# Reading a minibinder interface on a VOC domain-containing protein

The surface this binder covers is built around an exposed β-strand of the target, a VOC domain-containing protein. The target's N-terminus lies to one side of that strand, and a stretch of sheet bearing aromatic and acidic side chains lies to the other. The binder is a 68-residue minibinder with a sheet and a helix of its own.

Target sequence: MALYVSCPVESVERATAFYRALGWTIDPRMSRDDVACVVFGTDQYLMLSSREAYASVGGTEDLVGGPGTPSKVTLSFDLDSRQAVDELVERARAAGGRIGDTDEYPFMYQRQFDDPDGYHWSPFWMHPDTASA

Starting binder sequence: SIPMTRHVLKDTPDTKVYLYEYPNGDRVLVLREDGRITLVYIDADGTRSRKERPFAALAALQEFLARQ

In silico complex, binder last:
Amino acid sequence: MALYVSCPVESVERATAFYRALGWTIDPRMSRDDVACVVFGTDQYLMLSSREAYASVGGTEDLVGGPGTPSKVTLSFDLDSRQAVDELVERARAAGGRIGDTDEYPFMYQRQFDDPDGYHWSPFWMHPDTASA
Amino acid sequence: SIPMTRHVLKDTPDTKVYLYEYPNGDRVLVLREDGRITLVYIDADGTRSRKERPFAALAALQEFLARQ
């Protein structure tokens, strides 16, 4: 199943640079001058768009994110290890993200960061017994 | 457990997609595909603190896991 999350941003170029620094790739088939398709997982996409592009496809001009504006959306996803979570968050910090709290639970390790536009991310690692299906 | 409404949007051997709705209007989408978990937490009115958001997402994740 494909997941697309559409996020208007102040600068598509600046936002793209942040997500590339996290180690994520851009899908050129879904990208254009005012829209960038970031691949953050298997069939999982973050569509970064200008405000104008966002409004043209039926979105509102209400910008979720940005300095001083709380994000209405949090994106969380699992990684293979505690180290993988820490490495991603360090890349976010080095790229200009705002680092949030670290949450340690008996069954899960989770960290927090915001991108430069204020979109909130929560990568986590679960102990294998908890994650098994 | 926190009172919430659960909607099963997809439930196949390979893919699980559940939508949780809280009484205050918040929503959490839980996607599990090939052992990977993604959550999208939606703060309905934008008033949740940064500390409250992880807790609400965690509650939905725990409920999802309890049904597996």
């Amino acid at each position: 199943m494909a997941l697309y999350v559409s996020c208007p941003v102040e600068s598509v170029e600046r936002a793209t640079a942040f997500y590339r620094a996290l180690g994520w790739t851009i899908d050129p088939r879904m990208s254009r001058d005012d829209v960038a398709c970031v691949v953050f997982g298997t069939d999982q996409y973050l569509m970064l768009s200008s405000r104008e592009a966002y409004a043209s496809v039926g979105g509102t001009e209400d910008l979720v994110g940005g300095p001083g504006t709380p994000s209405k959306v949090t994106l969380s996803f699992d990684l293979d290890s505690r180290q993988a979570v820490d490495e991603l968050v360090e890349r976010a910090r080095a790229a200009g993200g705002r680092i949030g709290d670290t949450d340690e639970y008996p069954f899960m390790y989770q960290r927090q960061f915001d991108d430069p536009d204020g979109y909130h991310w929560s990568p986590f690692w679960m102990h294998p017994d908890t994650a098994s299906a | 457990s926190i009172p919430m409404t659960r909607h099963v949007l997809k439930d196949t051997p390979d893919t699980k997609v559940y939508l949780y709705e809280y009484p205050n209007g918040d929503r959490v989408l839980v996607l599990r595909e090939d052992g990977r978990i993604t959550l999208v937490y939606i703060d309905a009115d934008g008033t949740r603190s940064r500390k409250e958001r992880p807790f609400a997402a965690l509650a939905a994740l725990q409920e999802f896991l309890a049904r597996q």

All structures here are computed models, so every effect on binding is a prediction and none is a measurement.

In the starting design, the binder's fourth strand pairs with the target: binder I37, L39, Y41 and D43 make backbone hydrogen bonds with target D78, S76, T74 and K72, respectively. The binder's second and third strands meet target M1, while its helix reaches target Y105, F107 and M108. Each step applies substitutions to the current lead, the best design so far, and is compared with it. Substitutions always refer to the binder.

## The helix and the edges of the sheet

Step 1 introduces A57M/Q62D into the helix, and predicted affinity decreases sharply. Binder A57 has no steady contact with the target, whereas Q62 rests against target F107. The variant cannot be placed confidently on the target. Methionine may crowd the interface, or the short, charged aspartate may be a poor neighbor for an aromatic ring, but the paired change cannot separate these possibilities. The starting design remains the current lead.

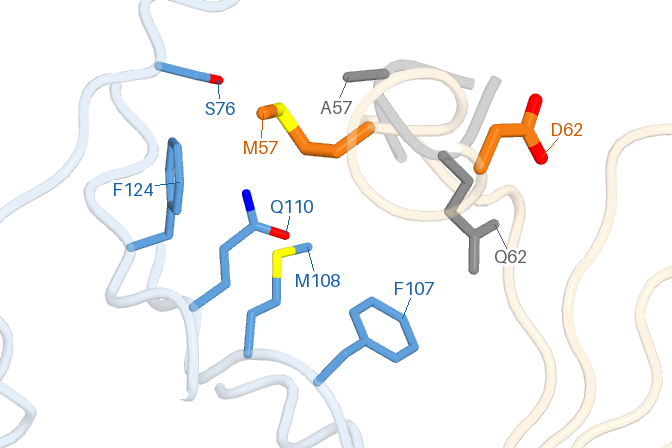
A57M/Q62D near target F107, M108 and F124, with old side chains in gray, new ones in orange and target residues in blue. These views use one predicted model apiece and draw its polar contacts as dashes; some don't hold up in repeat predictions, and the text doesn't count them.

Step 2, R32P in the third strand, is predicted to be very harmful. Binder R32 donates a hydrogen bond to the backbone of target A131, and with proline the model finds no reliable binding arrangement. Proline cannot donate that bond, and it also lacks the backbone NH that a regular strand uses, so the damage may extend to the binder's own sheet.

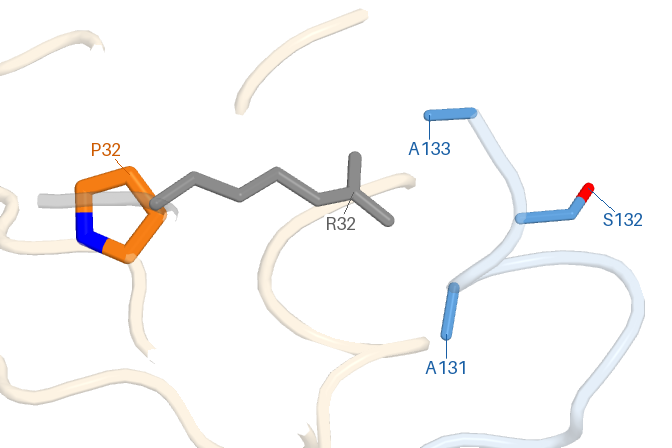
R32P, overlaid on the earlier design's pose, with target A131, S132 and A133.

Step 3 makes D43L in the loop after the fourth strand, with a strongly negative predicted effect. Binder D43 pairs its backbone with target K72 and lies against that residue. The leucine variant has no dependable docked position. Leucine could in principle make the same backbone bond, which suggests that the aspartate side chain matters, perhaps by shaping the turn or complementing the lysine's charge.

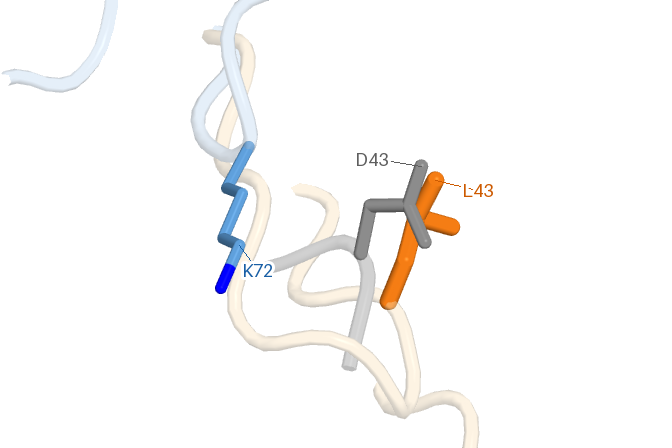
D43L, superimposed on the earlier design's pose, beside target K72.

In step 4, R32Q/Y41N, predicted affinity falls steeply. Before the change, binder R32 bonds to the backbone of target A131, and binder Y41 both pairs with and leans on target T74. Afterward, the placement of the binder is uncertain. Glutamine has less reach than arginine, and asparagine favors strands less than tyrosine does, so either could contribute. The current lead keeps R32 and Y41.

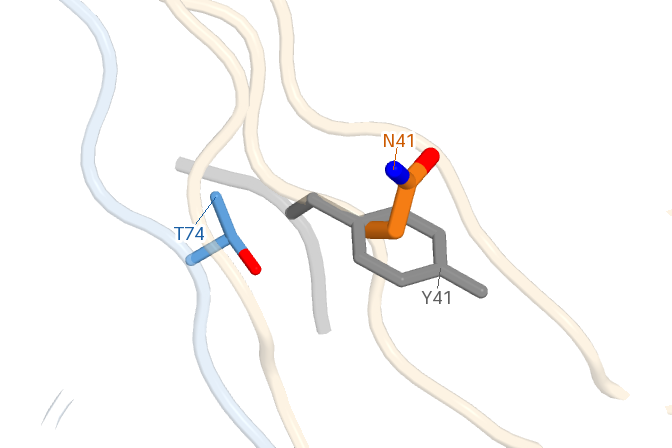
Y41N from the R32Q/Y41N variant, laid onto the earlier design's pose, with target T74.

## Around the target's N-terminus

Step 5 places V17M in the second strand and is predicted to be harmless, though no improvement. Both valine and methionine touch target M1, and in the variant binder K10 does too. A flexible nonpolar chain seems able to do the same job as valine here. The current lead keeps V17.

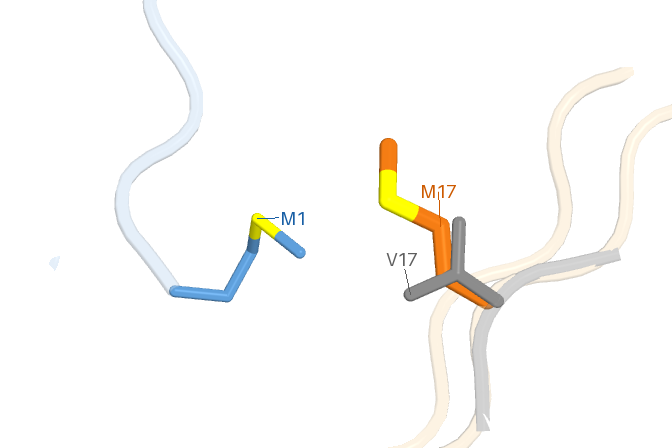
V17M next to target M1.

For step 6, E33W/D43Y, the predicted effect is strongly negative. Binder E33, in the third strand, hydrogen-bonds to the backbone of target M1 but sits near the like charge of target D43. The binder's own D43 pairs with target K72. With both aromatics installed, no convincing complex emerges, so any relief of charge repulsion goes unrewarded. Replacing binder D43 alone was already damaging in step 3, so this result says little about tryptophan at position 33.

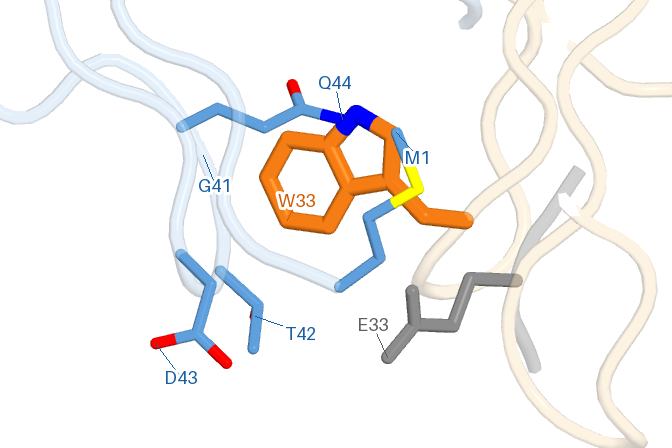
E33W from the E33W/D43Y variant, overlaid on the earlier design's pose, with target M1, T42, D43 and Q44.

## The helix and third strand against the target

With step 7, P54R in the helix, predicted affinity increases. Binder P54 only grazes target D103, Q110 and Q112. Arginine reaches farther, forming salt bridges with target D101 and D103 and lying against Q112. Nearby, binder R50 gains contact with target H120, while binder Y41 stops packing against target T74. The likely source of the gain is a long cationic side chain meeting an acidic patch that proline left unpaired. This variant becomes the current lead.

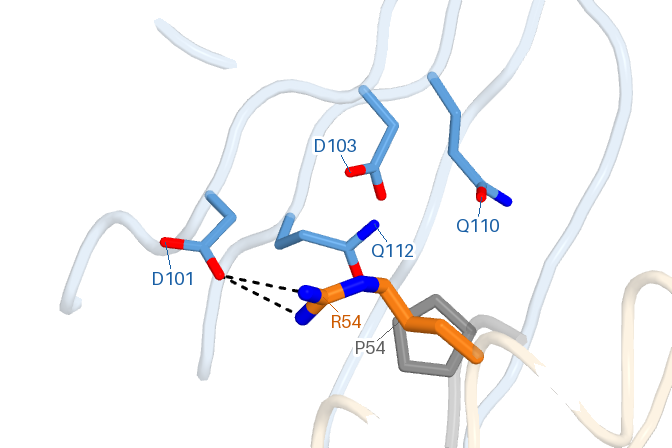
P54R with target D101, D103, Q110 and Q112.

Step 8 combines L31W/R50F and is predicted to be helpful. In the third strand, binder L31 touches only target L3, whereas tryptophan spreads across M1, A2 and L3. Binder K10 also comes to rest on target M1. In the helix, phenylalanine at position 50 gives up the salt bridge to target D114, keeps the contact with H120 and adds one with P70.

Both rings plausibly bury more nonpolar surface, but neither is tested alone, so the credit belongs to the pair. A design can evidently lose a salt bridge and still come out ahead in prediction. Both substitutions join R54 in the current lead.

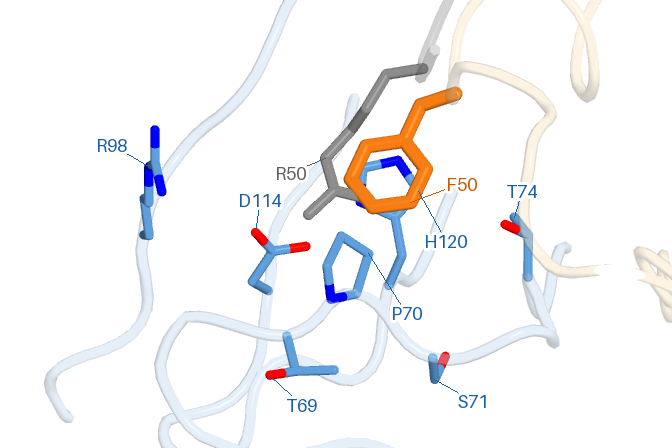
R50F from the L31W/R50F variant, with target P70, S71, D114 and H120.

Step 9 tries W31V/R36E, and predicted affinity decreases greatly. Valine loses the tryptophan's hold on target M1, A2 and L3. In the fourth strand, binder R36 forms salt bridges with target D78 and D80, whereas glutamate only brushes D78 and brings a negative charge to an acidic site. The binder shifts, and packing is lost between binder T38 and target Q44, binder R53 and target K72, and binder R54 and target Q112. Lost bulk and reversed charge are both reasonable causes, and their shares are unknown. W31 and R36 stay.

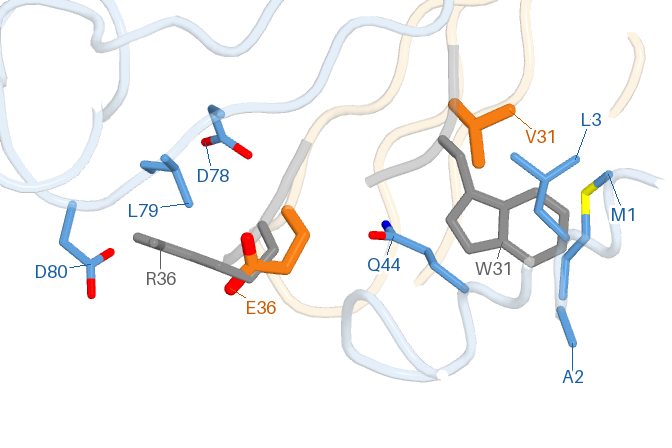
W31V/R36E with target M1, A2, L3, D78 and D80.

## In and around the paired strands

Step 10 makes Y22L in the second strand, and the predicted effect is positive. Neither tyrosine nor leucine makes steady contact with the target, so the interface contacts do not explain the gain. An effect on the binder's own packing is possible, but remains a guess. L22 is carried forward in the current lead.

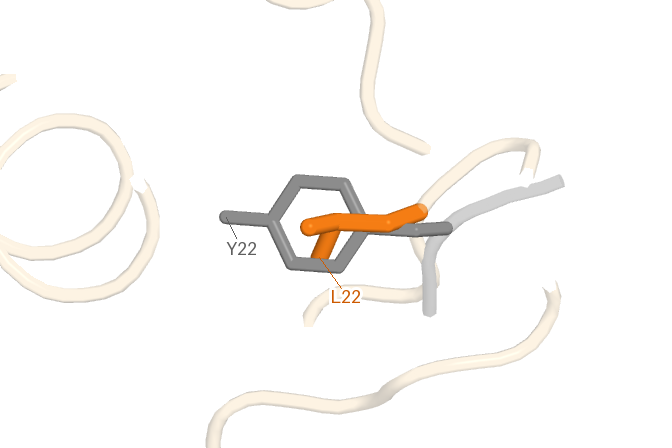
Y22L, with no target residue close enough to be drawn.

Step 11, R53M in the helix, is predicted to be harmful. Binder R53 hydrogen-bonds to target T74 and to the backbone of S71, and it runs alongside K72. Methionine makes only glancing contact with S71 and T74. Binder F50 also trades target P70 for S71, and binder L39 loses target F124. Methionine keeps much of arginine's length but has no side-chain hydrogen-bond donor, which suggests that the polar tip is what this site needs. R53 is retained.

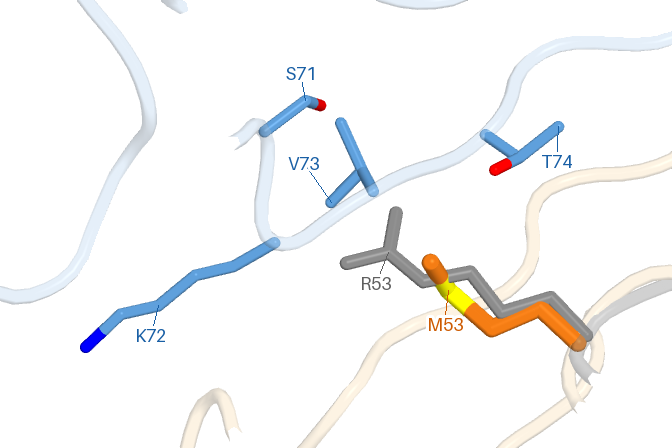
R53M with target S71, K72, V73 and T74.

In step 12, I37M in the fourth strand, predicted affinity is essentially unchanged. The backbone of binder residue 37 keeps its hydrogen bonds to target D78, while its packing moves from target F124 to D78. Other contacts lapse: binder L39 with target S76, binder F50 with target P70, and binder L61 with target F124. The preserved strand pairing may be why these changes are tolerated. With nothing gained, the current lead keeps I37.

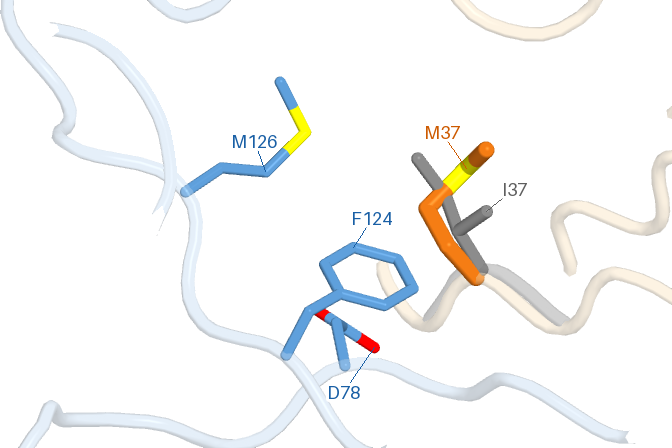
I37M with target D78, F124 and M126.

Step 13 puts Y41D in the same strand, and predicted affinity decreases. The backbone pairing with target T74 survives, aspartate adds packing against that residue, and binder R53 gains a hydrogen bond to the backbone of target K72. These contacts do not account for the decline. Aspartate, like the asparagine of step 4, is a poor strand former, so one inference is that tyrosine helps hold the pairing strand in shape. Y41 stays.

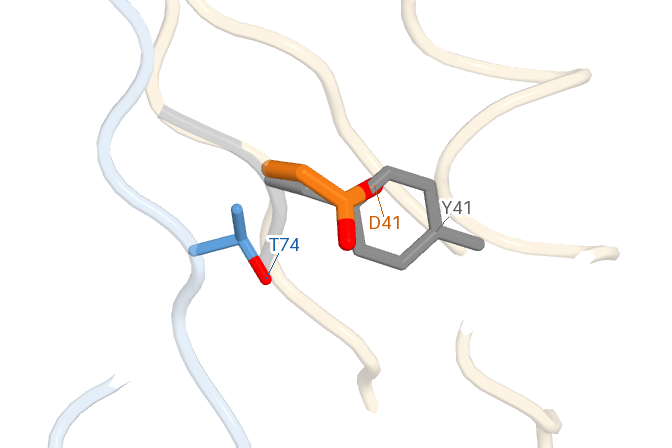
Y41D beside target T74.

Step 14 brings D45T to the loop beyond that strand, with a neutral predicted effect. Aspartate and threonine each just skim target K72, although binder L39 loses its contact with target F124 in the variant. The charge on this peripheral residue appears to matter little, in contrast to the sensitivity of nearby binder D43. The current lead is unchanged.

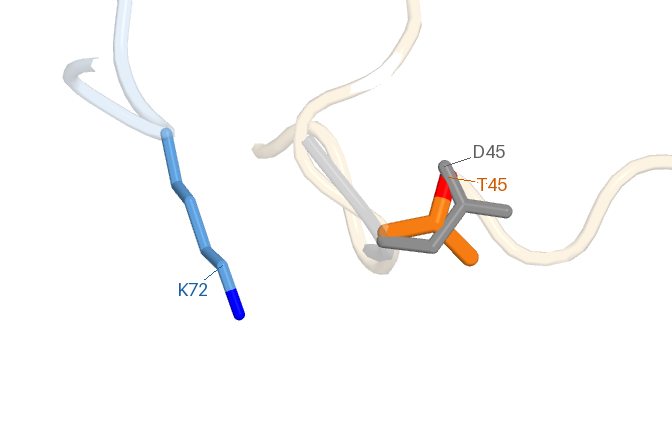
D45T near target K72.

Step 15, V40R in the middle of the pairing strand, is predicted to be severely harmful. Binder V40 sits against target L75, and the arginine variant yields no trustworthy complex. Valine is compact, nonpolar and well suited to a strand. Arginine probably forces a long, charged group into a hydrophobic site with little room for it. V40 is kept.

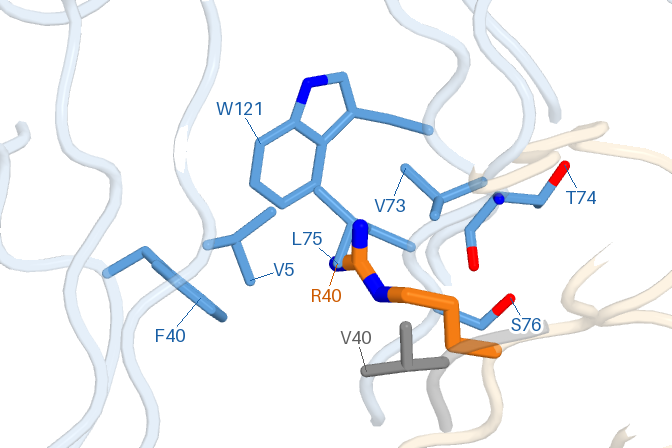
V40R, superimposed on the earlier design's pose, with target V5, F40, V73, L75 and W121.

Step 16 makes V17Y in the second strand, and predicted affinity drops sharply. Binder V17 contacts target M1, but with tyrosine the model cannot settle on a bound position. Methionine was tolerated here in step 5, so a rigid ring may fail to fit where a flexible chain can adapt. The comparison is imperfect, because binder W31 now also occupies the space around target M1. V17 remains.

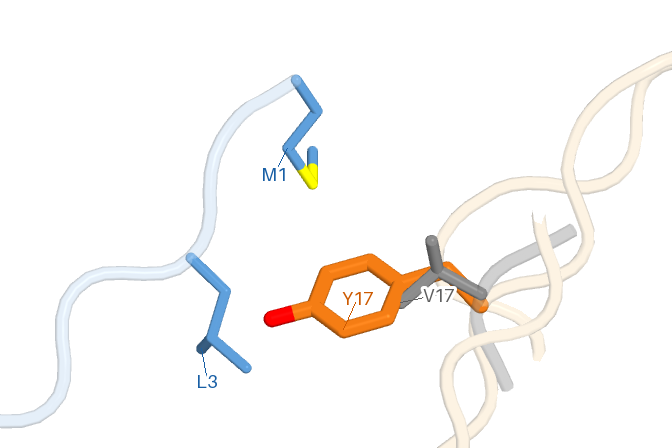
V17Y with target M1 and L3.

## What the target wants from a binder

The best design overall is the one from step 10, carrying Y22L/L31W/R50F/P54R. Its modeled interface is confident, and its predicted affinity is much higher than that of the starting design.

Final binder sequence: SIPMTRHVLKDTPDTKVYLYELPNGDRVLVWREDGRITLVYIDADGTRSFKERRFAALAALQEFLARQ

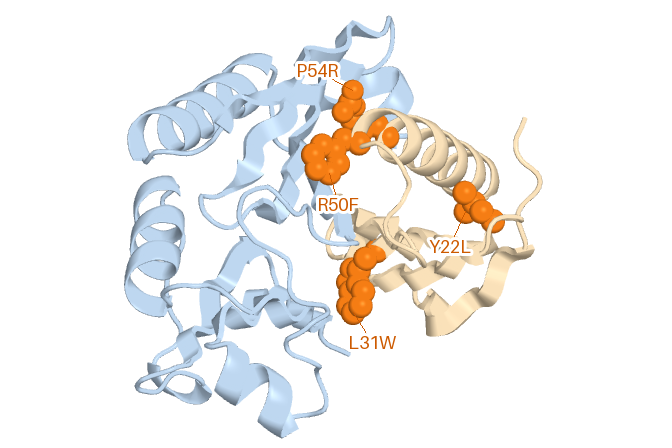
The whole final complex, with the target in pale blue, the binder in pale orange and side chains that differ from the start as orange spheres.

The predictions favor an intact strand pairing between binder positions 37 to 43 and target K72 to D78. Along it, they favor a compact nonpolar residue at binder position 40, tyrosine at 41 and aspartate at 43. Binder positions 37 and 45 tolerate the conservative or peripheral changes tried.

Around that core, they favor arginines with specific partners: binder R54 at target D101 and D103, and binder R53 at target S71 and T74. Binder R36 at target D78 and D80 and binder R32 at target A131 also look worth keeping, though that evidence is less direct. The aromatic pair of binder W31, over the target's N-terminus, and F50, against target P70 and H120, is favored as a unit. Binder position 17 suits a nonpolar side chain without a ring, and L22 is favored for reasons the contacts leave open. Binder L58 and L61 cover target Y105, F107, M108 and F124 in the model, but are untested.

The predictions argue against a long charged residue facing target L75, an acid facing target D78 and D80, proline or aspartate at binder strand positions 32 and 41 respectively, hydrophobic replacements for binder D43 or R53, and a bulky ring at binder position 17.